Engineer: The target is the YgiT-type zinc finger protein from Morganella.

Target sequence: MKDMESCPVCGEGSLHPAQEEVEIEYKSEKHSVTLMSHICDECGSEIATREDAKRNKDTVIALHQERDSRR

Starting minibinder: QIEVVTFKDKDLKKILDFIKSKEDSNYKFNISFSKPADKEDEKFVEELAEKIEKELPDYIPVHYINKKGRAVLDIYKKSPDENIKVVMIEILN

Backbone model:
């Protein structure tokens, strides 16, 4: 269950879960990762909740660990 | 709870000082621009990320361009995910 009441940017809309594939760079290589967020249905702001932030951090750390394990 | 902060311009020192002022908590920062990125916005984000890596080794900076074409810098603290607080920083330009 999401712990969201209203949008922290506009104060009007509700936040709905979303995800986005983005390209990030690590050790001079580009990597595609999926990041989690929430989008306000009124103002359209893209917001990372605490849970989104934890999951996204885990994704980035896992990417770094995988890249670092080569060689 | 999510905190929202707005800066009127690309002031690297001011933004970095703000991030440093939150040192005693497990913060996640999201820095983005109010409009699609131009090359100067992308360069600013890259410079800020480099400063964070150098001056704040407890943080992991990650930057990218989102679906709306805006430059984004996410900053995660390396410490355990206990009591994560989220701060959204928007730069107006």
């Amino acid at each position: 269950m999401k712990d969201m009441e209203s949008c922290p940017v506009c104060g009007e809309g509700s936040l709905h879960p979303a995800q986005e594939e983005v390209e990030i760079e690590y050790k001079s290589e580009k990597h595609s990762v999926t990041l989690m967020s929430h989008i306000c249905d009124e103002c359209g702001s893209e917001i990372a909740t605490r849970e989104d932030a934890k999951r996204n951090k885990d994704t980035v750390i896992a990417l770094h660990q995988e890249r670092d394990s080569r060689r | 709870q999510i905190e929202v902060v707005t800066f009127k311009d690309k002031d690297l020192k001011k933004i970095l000082d703000f991030i440093k002022s939150k040192e005693d908590s497990n913060y996640k920062f999201n820095i983005s621009f109010s409009k699609p990125a131009d090359k100067e916005d992308e360069k600013f984000v890259e410079e800020l990320a480099e400063k964070i890596e150098k001056e704040l080794p407890d943080y992991i900076p990650v930057h990218y361009i989102n679906k709306k074409g805006r430059a984004v810098l996410d900053i995660y603290k390396k410490s355990p995910d206990e009591n994560i607080k989220v701060v959204m920083i928007e730069i107006l330009n």

Analyst: The structures and binding effects here may be plausible, but all are computed rather than measured.

Engineer: What happens when the binder takes I60A, Y76M and P80E?

Analyst: The mutant is inferior to the start by the score. In the binder's strands, Ala60 gives up isoleucine's contact with target Ile61, and Met76 trades tyrosine's contact with target Lys57 for Leu35 and Val60. Loop residue Glu80 only grazes the target. The binder settles differently, drawing its Tyr64 off target Ile24 and Leu35. Lost hydrophobic packing may be the cost.

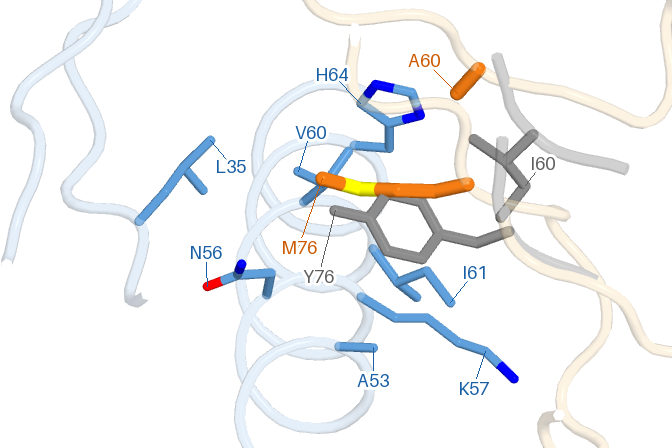
Y76M and I60A near target Leu35, Asn56, Lys57, Val60, Ile61 and His64, with old side chains gray, new ones orange and target residues blue. Only one of the repeated predictions is pictured each time, with dashes for its possible hydrogen bonds; a bond that most other predictions lack is treated as absent in the text.

Engineer: And K67L, in a loop?

Analyst: Predicted binding is essentially unchanged. Leucine lies against target Glu20 as lysine does, though the backbone hydrogen bond disappears. Neither that bond nor the charge seems essential.

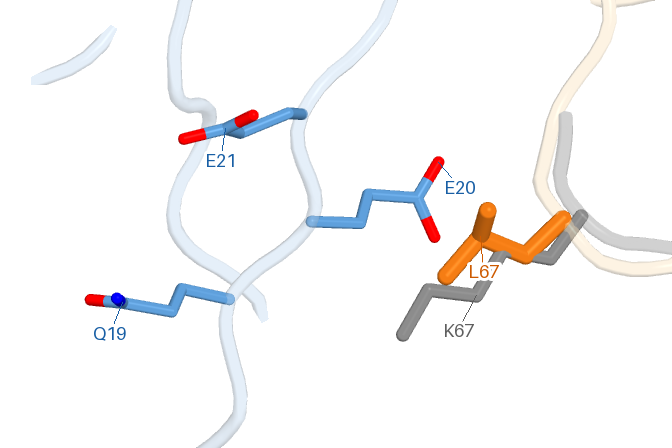
K67L beside target Gln19, Glu20 and Glu21.

Engineer: What about D9Q, S32A and D38S?

Analyst: The predicted effect is neutral. None of these positions holds a lasting contact, before or after. Elsewhere, binder Asp81 loses its salt bridge to target Lys57, and binder Met88 reaches target Val9.

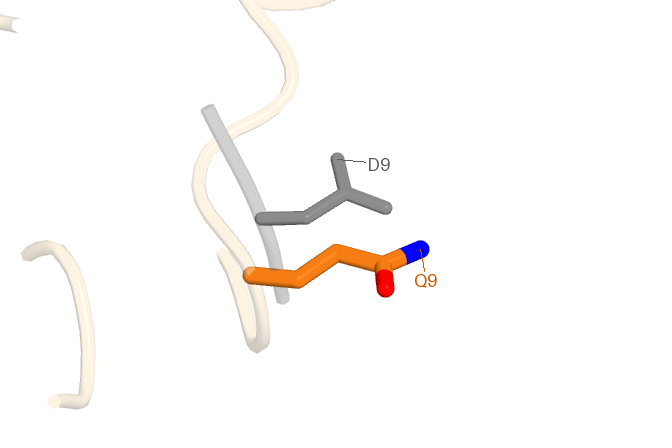
D9Q, with no target residue close enough to draw.

Engineer: How does the loop mutation E82D fare?

Analyst: It is expected to enhance affinity, and it becomes the current lead. Glutamate has no stable partner, whereas aspartate rests against target Lys54 and forms a salt bridge. The shorter side chain probably places the charge better. Binder Asp81 and Met88 change as in the previous, neutral mutant, which points to Asp82 itself as the source of the gain.

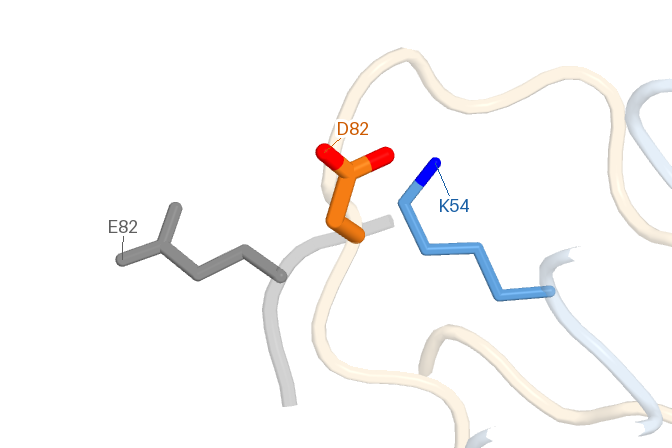
E82D beside target Lys54.

Engineer: Suppose we add K28F, N30Q and I31V on strand 2.

Analyst: The mutant is superior by the score and takes over as the current lead. Lys28 meets target Ala53, while Phe28 covers both Ala53 and Ala48. Gln30 brushes target Glu46, Ile47 and Ala48, Val31 stays out of contact, and binder Tyr76 gains target Val60. A flat ring plausibly suits the small, nonpolar alanines, though the mutations share the credit.

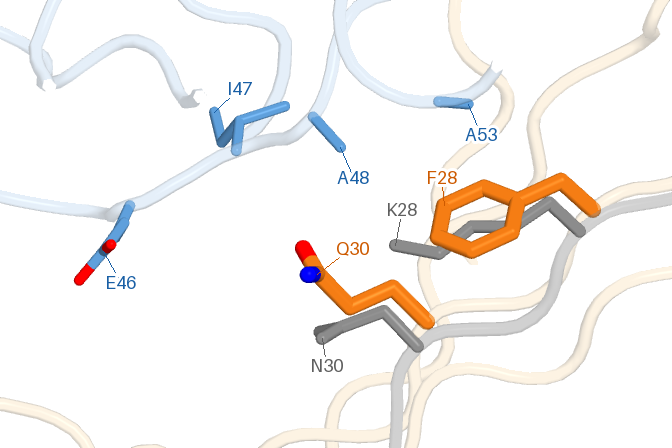
K28F and N30Q near target Glu46, Ile47, Ala48 and Ala53.

Engineer: What does R70F do on strand 4?

Analyst: It leaves predicted affinity about level. Arginine only skims target Ser45 and phenylalanine finds no partner, so the position appears peripheral.

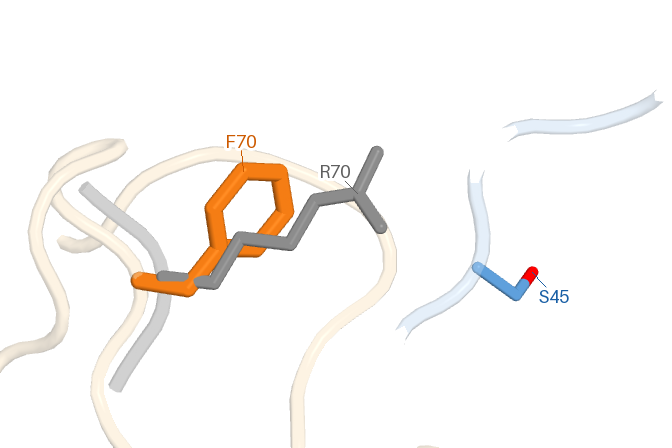
R70F near target Ser45.

Engineer: And V62E with K68I and K77R?

Analyst: The mutant is comparable to the current lead by the score. On strand 3, Glu62 loses valine's contact with target Ile24 but keeps Val60 and hydrogen-bonds to His64, perhaps an even trade. Ile68 drops lysine's bond to the target Gly44 backbone. Arg77 preserves the bond to target Lys57, which uses the binder's main chain.

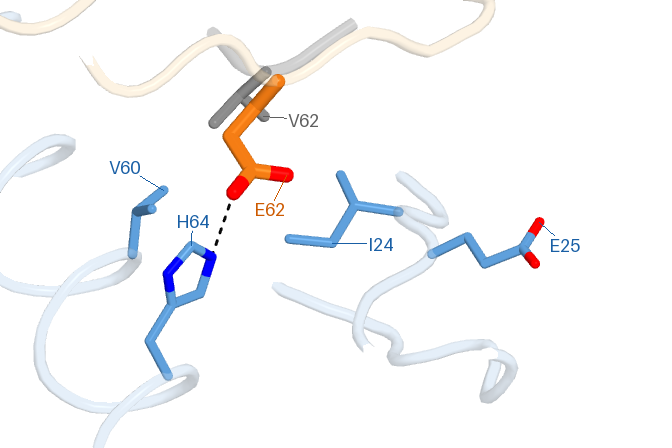
V62E among target Ile24, Glu25, Val60 and His64.

Engineer: What of F28Y, D74M and V86I?

Analyst: No clear change in binding is predicted. Tyr28 keeps target Ala53 and hydrogen-bonds to Lys57, leaving Ala48, which Met74 now touches. Ile86 leans on target Arg50 as valine does. Binder Asp82 loses its salt bridge, so gains and losses may cancel.

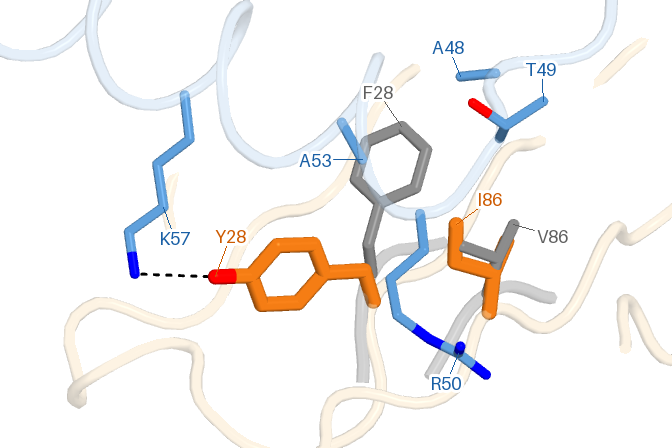
V86I and F28Y near target Ala48, Arg50, Ala53 and Lys57.

Engineer: How do Y64A, M88Y and E90K compare?

Analyst: They are predicted to impair binding. On strand 3, Tyr64 spans target Val22, Ile24 and Leu35, but alanine reaches only Val22. On strand 5, Tyr88 meets target Pro8 and Ile47 and bonds to the Ala48 backbone, while Lys90 bonds to the Val9 backbone. Binder Ile2 loses target Pro8, and the Asp82 salt bridge breaks. Uncovering the hydrophobic patch may outweigh the new bonds.

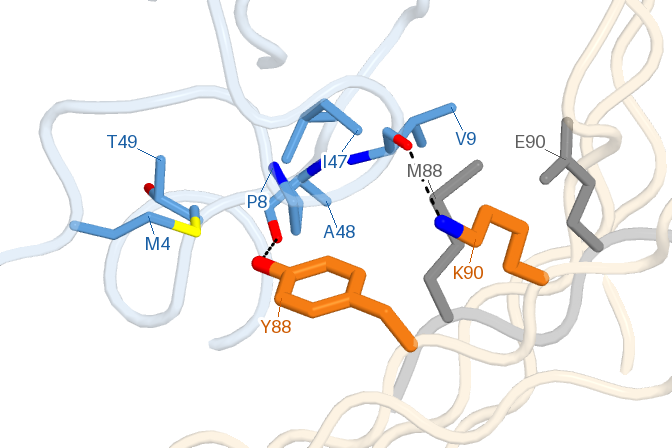
M88Y and E90K near target Pro8, Val9, Ile47 and Ala48.

Engineer: And E90D alone?

Analyst: Its predicted effect is negligible. Glutamate hardly reaches target Val9 and aspartate falls short, so there is probably little to lose.

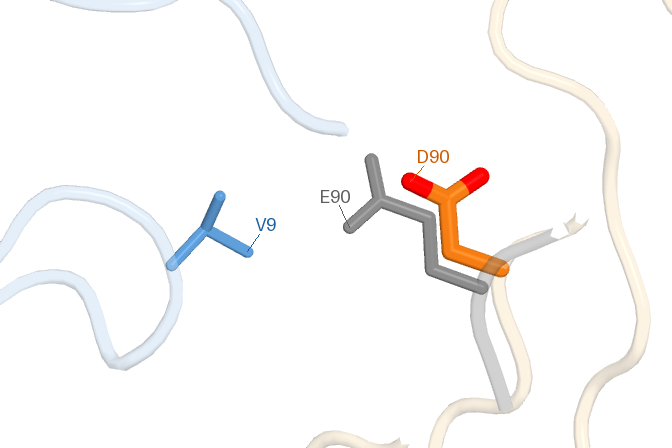
E90D near target Val9.

Engineer: What about D41S and E42K in helix 2, with K85G on strand 5?

Analyst: The predicted effect is positive, and this mutant becomes the current lead. None of these positions engages the target in either form. Binder Val4 gains target Val9, while Asn66, Val86 and Met88 lose contacts. The contacts don't explain the gain.

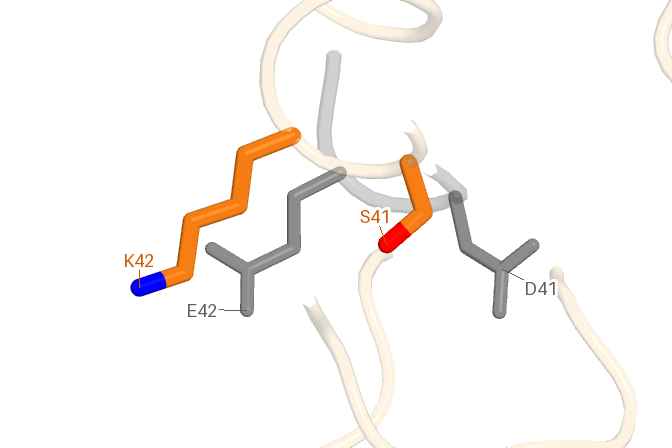
D41S and E42K, with no target residue near enough to show.

Engineer: How does Y64I with D74E and M88Y turn out?

Analyst: It is expected to reduce affinity sharply. Ile64 keeps target Val22 and Leu35 but exchanges Ile24 for Glu20. Glu74 hydrogen-bonds to target Asn56, and Tyr88 again reaches Pro8 and the Ala48 backbone. The binder changes position, with its Ile2 losing target Pro8 and Ile47 and its Val4 losing Val9. Both Tyr88 mutants take Ile2 off Pro8, suggesting crowding, but both also lack the ring at 64, so the causes can't be separated.

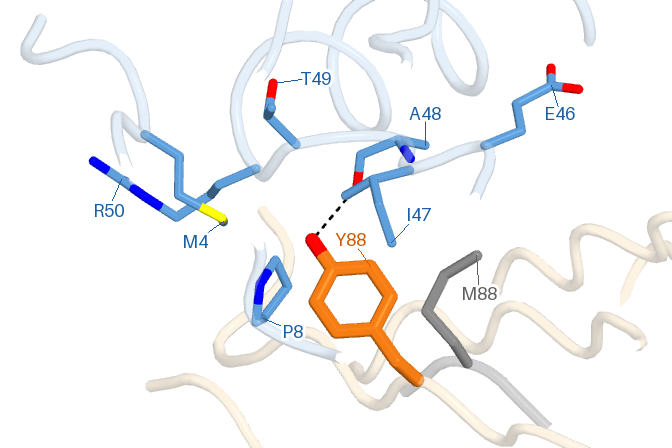
M88Y near target Pro8, Ile47 and Ala48.

Engineer: And Y64F, Y76N and D81S?

Analyst: This mutant is inferior by the score. Phe64 holds target Val22 and Leu35 but misses Ile24. On strand 4, Tyr76 lies across target Asn56, Lys57 and Val60, whereas the small, polar asparagine retains only Lys57. Ser81 adds a backbone bond to that lysine, but binder Asp82 lets go of target Lys54. Reduced coverage of the target helix is a plausible cause.

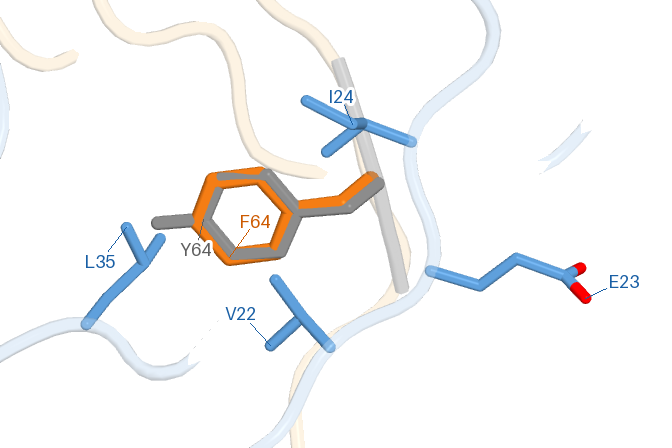
Y64F beside target Val22, Ile24 and Leu35.

Engineer: What does Y76P do by itself?

Analyst: The predicted effect is negative. Proline also keeps only target Lys57, neighboring binder Lys77 loses its backbone bond to it, and binder Phe28 slips off target Ala48. Proline lacks an amide hydrogen and fits strands poorly, so backbone distortion may compound the loss of the ring.

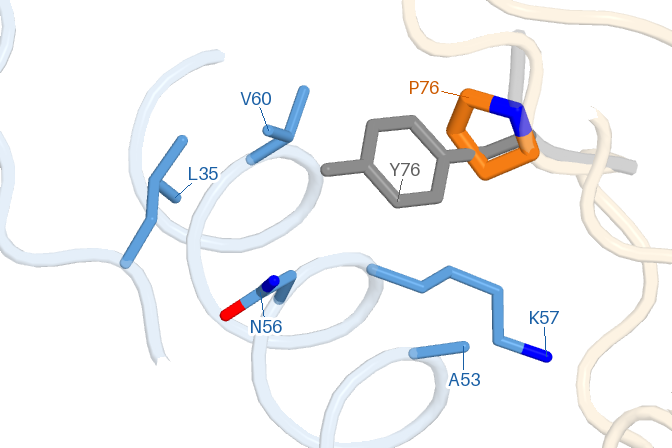
Y76P near target Asn56, Lys57 and Val60.

Engineer: What about I2V and V4Y on strand 1, with M88L?

Analyst: Expected affinity stays about the same. Val2 keeps target Pro8 and swaps Ile47 for Met4. Tyr4 covers target Pro8 and Val9 as valine does, and Leu88 retains methionine's contact with Ile47. This nonpolar edge seems to accept several shapes.

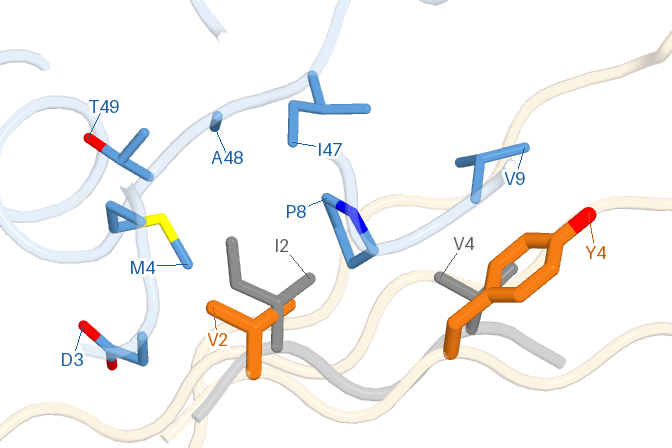
I2V and V4Y near target Met4, Pro8, Val9 and Ile47.

Engineer: And Y64F combined with K77R and M88K?

Analyst: They tie with the current lead by the score. Here Phe64 keeps target Val22, Ile24 and Leu35, suggesting that tyrosine's hydroxyl is dispensable and making Y76N the likelier problem in the earlier Y64F mutant. Arg77 retains its backbone bond. Lys88 lies along target Ile47 and bonds to the Glu46 backbone, its carbon chain presumably standing in for methionine.

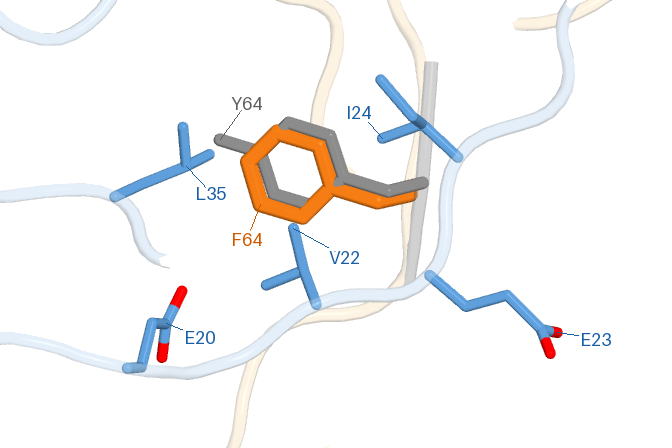
Y64F near target Glu20, Val22, Ile24 and Leu35.

Engineer: How do I2Y, F28V and D81Q fare?

Analyst: The combination is expected to reduce affinity. Tyr2 adds target Met4 to Pro8 and Ile47, and Gln81 gains a backbone bond to Lys57. Val28, however, reaches only target Ala53, leaving Ala48. Binder Val4 also loses target Val9, and binder Tyr64 loses Ile24. Removing the ring at 28 may contribute, but that mutation isn't isolated.

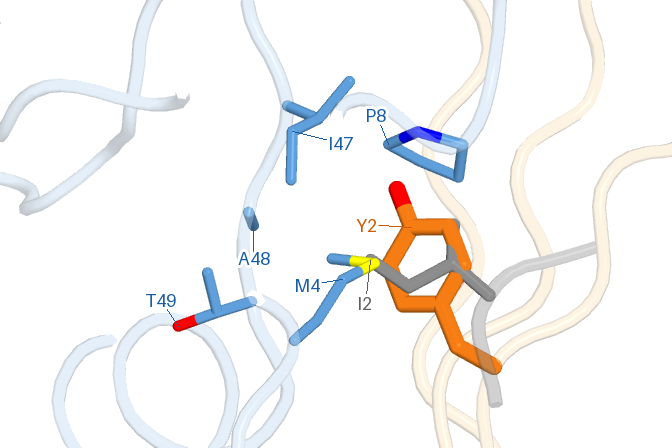
I2Y near target Met4, Pro8 and Ile47.

Engineer: What about I2V, K77A and M88R?

Analyst: The predicted effect is neutral. Val2 maintains contact with target Pro8 and Ile47. Arg88 moves from target Ile47 to Val9 and bonds to the Glu46 backbone. Even alanine at 77 keeps the main-chain bond to target Lys57, so that side chain appears to matter little.

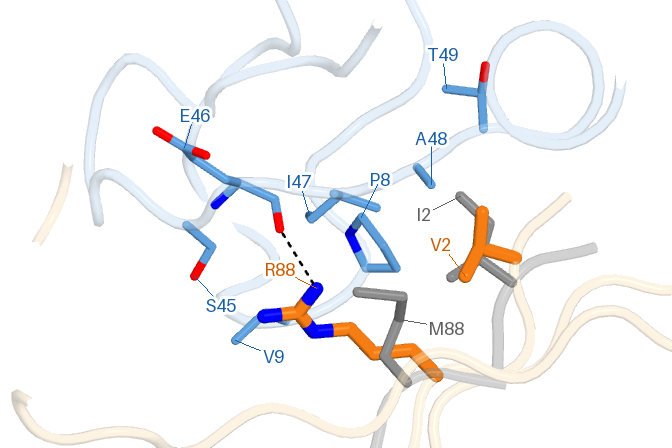
I2V and M88R near target Pro8, Val9, Glu46 and Ile47.

Engineer: And Y64W, I65V and N66D on strand 3?

Analyst: This set is predicted to impair binding. Trp64 keeps target Val22 but leaves Ile24 and Leu35 for Glu20 and Glu46, so the larger ring may not fit the patch. Val65 loses a marginal contact with Val22. Asp66 puts a negative charge beside target Glu46, where repulsion could add to the cost.

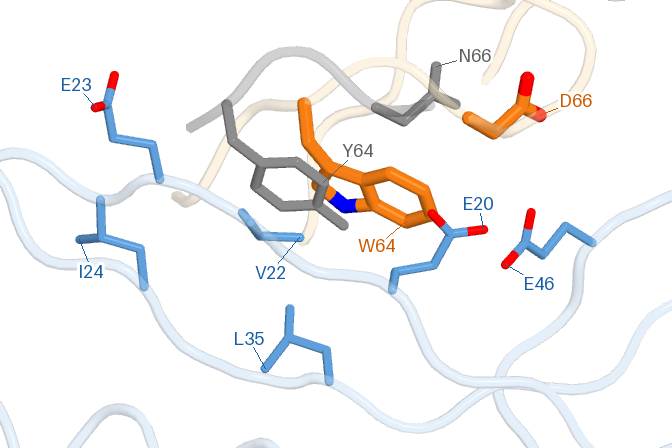
Y64W and N66D near target Glu20, Val22, Ile24, Leu35 and Glu46.

Engineer: Which design comes out best overall?

Analyst: The current lead, carrying K28F, N30Q, I31V, D41S, E42K, E82D and K85G. It is far superior to the start by the score, and its interface is modelled with confidence.

Final sequence: QIEVVTFKDKDLKKILDFIKSKEDSNYFFQVSFSKPADKESKKFVEELAEKIEKELPDYIPVHYINKKGRAVLDIYKKSPDDNIGVVMIEILN

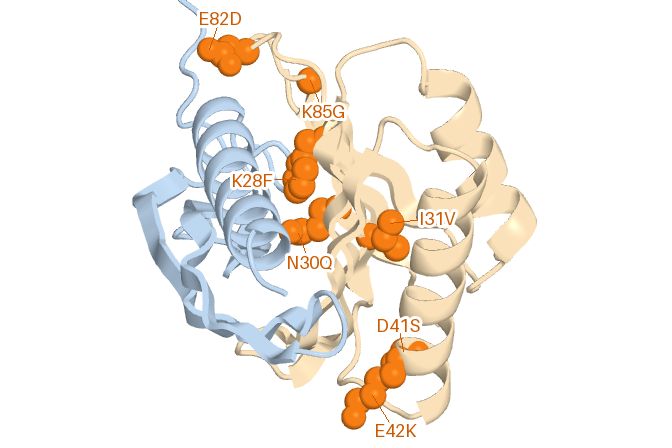
The whole final complex, with the target pale blue, the binder pale orange and side chains that differ from the start as orange spheres.

Engineer: So what does this target want from a binder?

Analyst: The predictions favor aromatic rings on the binder's strands: tyrosine or phenylalanine at 64 over target Val22, Ile24 and Leu35, tyrosine at 76 along Asn56, Lys57 and Val60, and phenylalanine or tyrosine at 28 against Ala53. They also favor aspartate over glutamate at 82, facing target Lys54.

In support, nonpolar side chains at binder positions 2 and 4 cover target Pro8 and Val9, while Ile60 and Val62 meet target Ile61, Val60 and Ile24. Position 77 contributes through its backbone, and 88 accepts methionine, leucine, lysine or arginine.

The predictions argue against proline at 76. With less certainty, since these come in combinations, they disfavor methionine or asparagine there, alanine, isoleucine or tryptophan at 64, valine at 28, tyrosine at 88, and an acid at 66 beside target Glu46. Extra hydrogen bonds generally don't appear to repay lost hydrophobic coverage.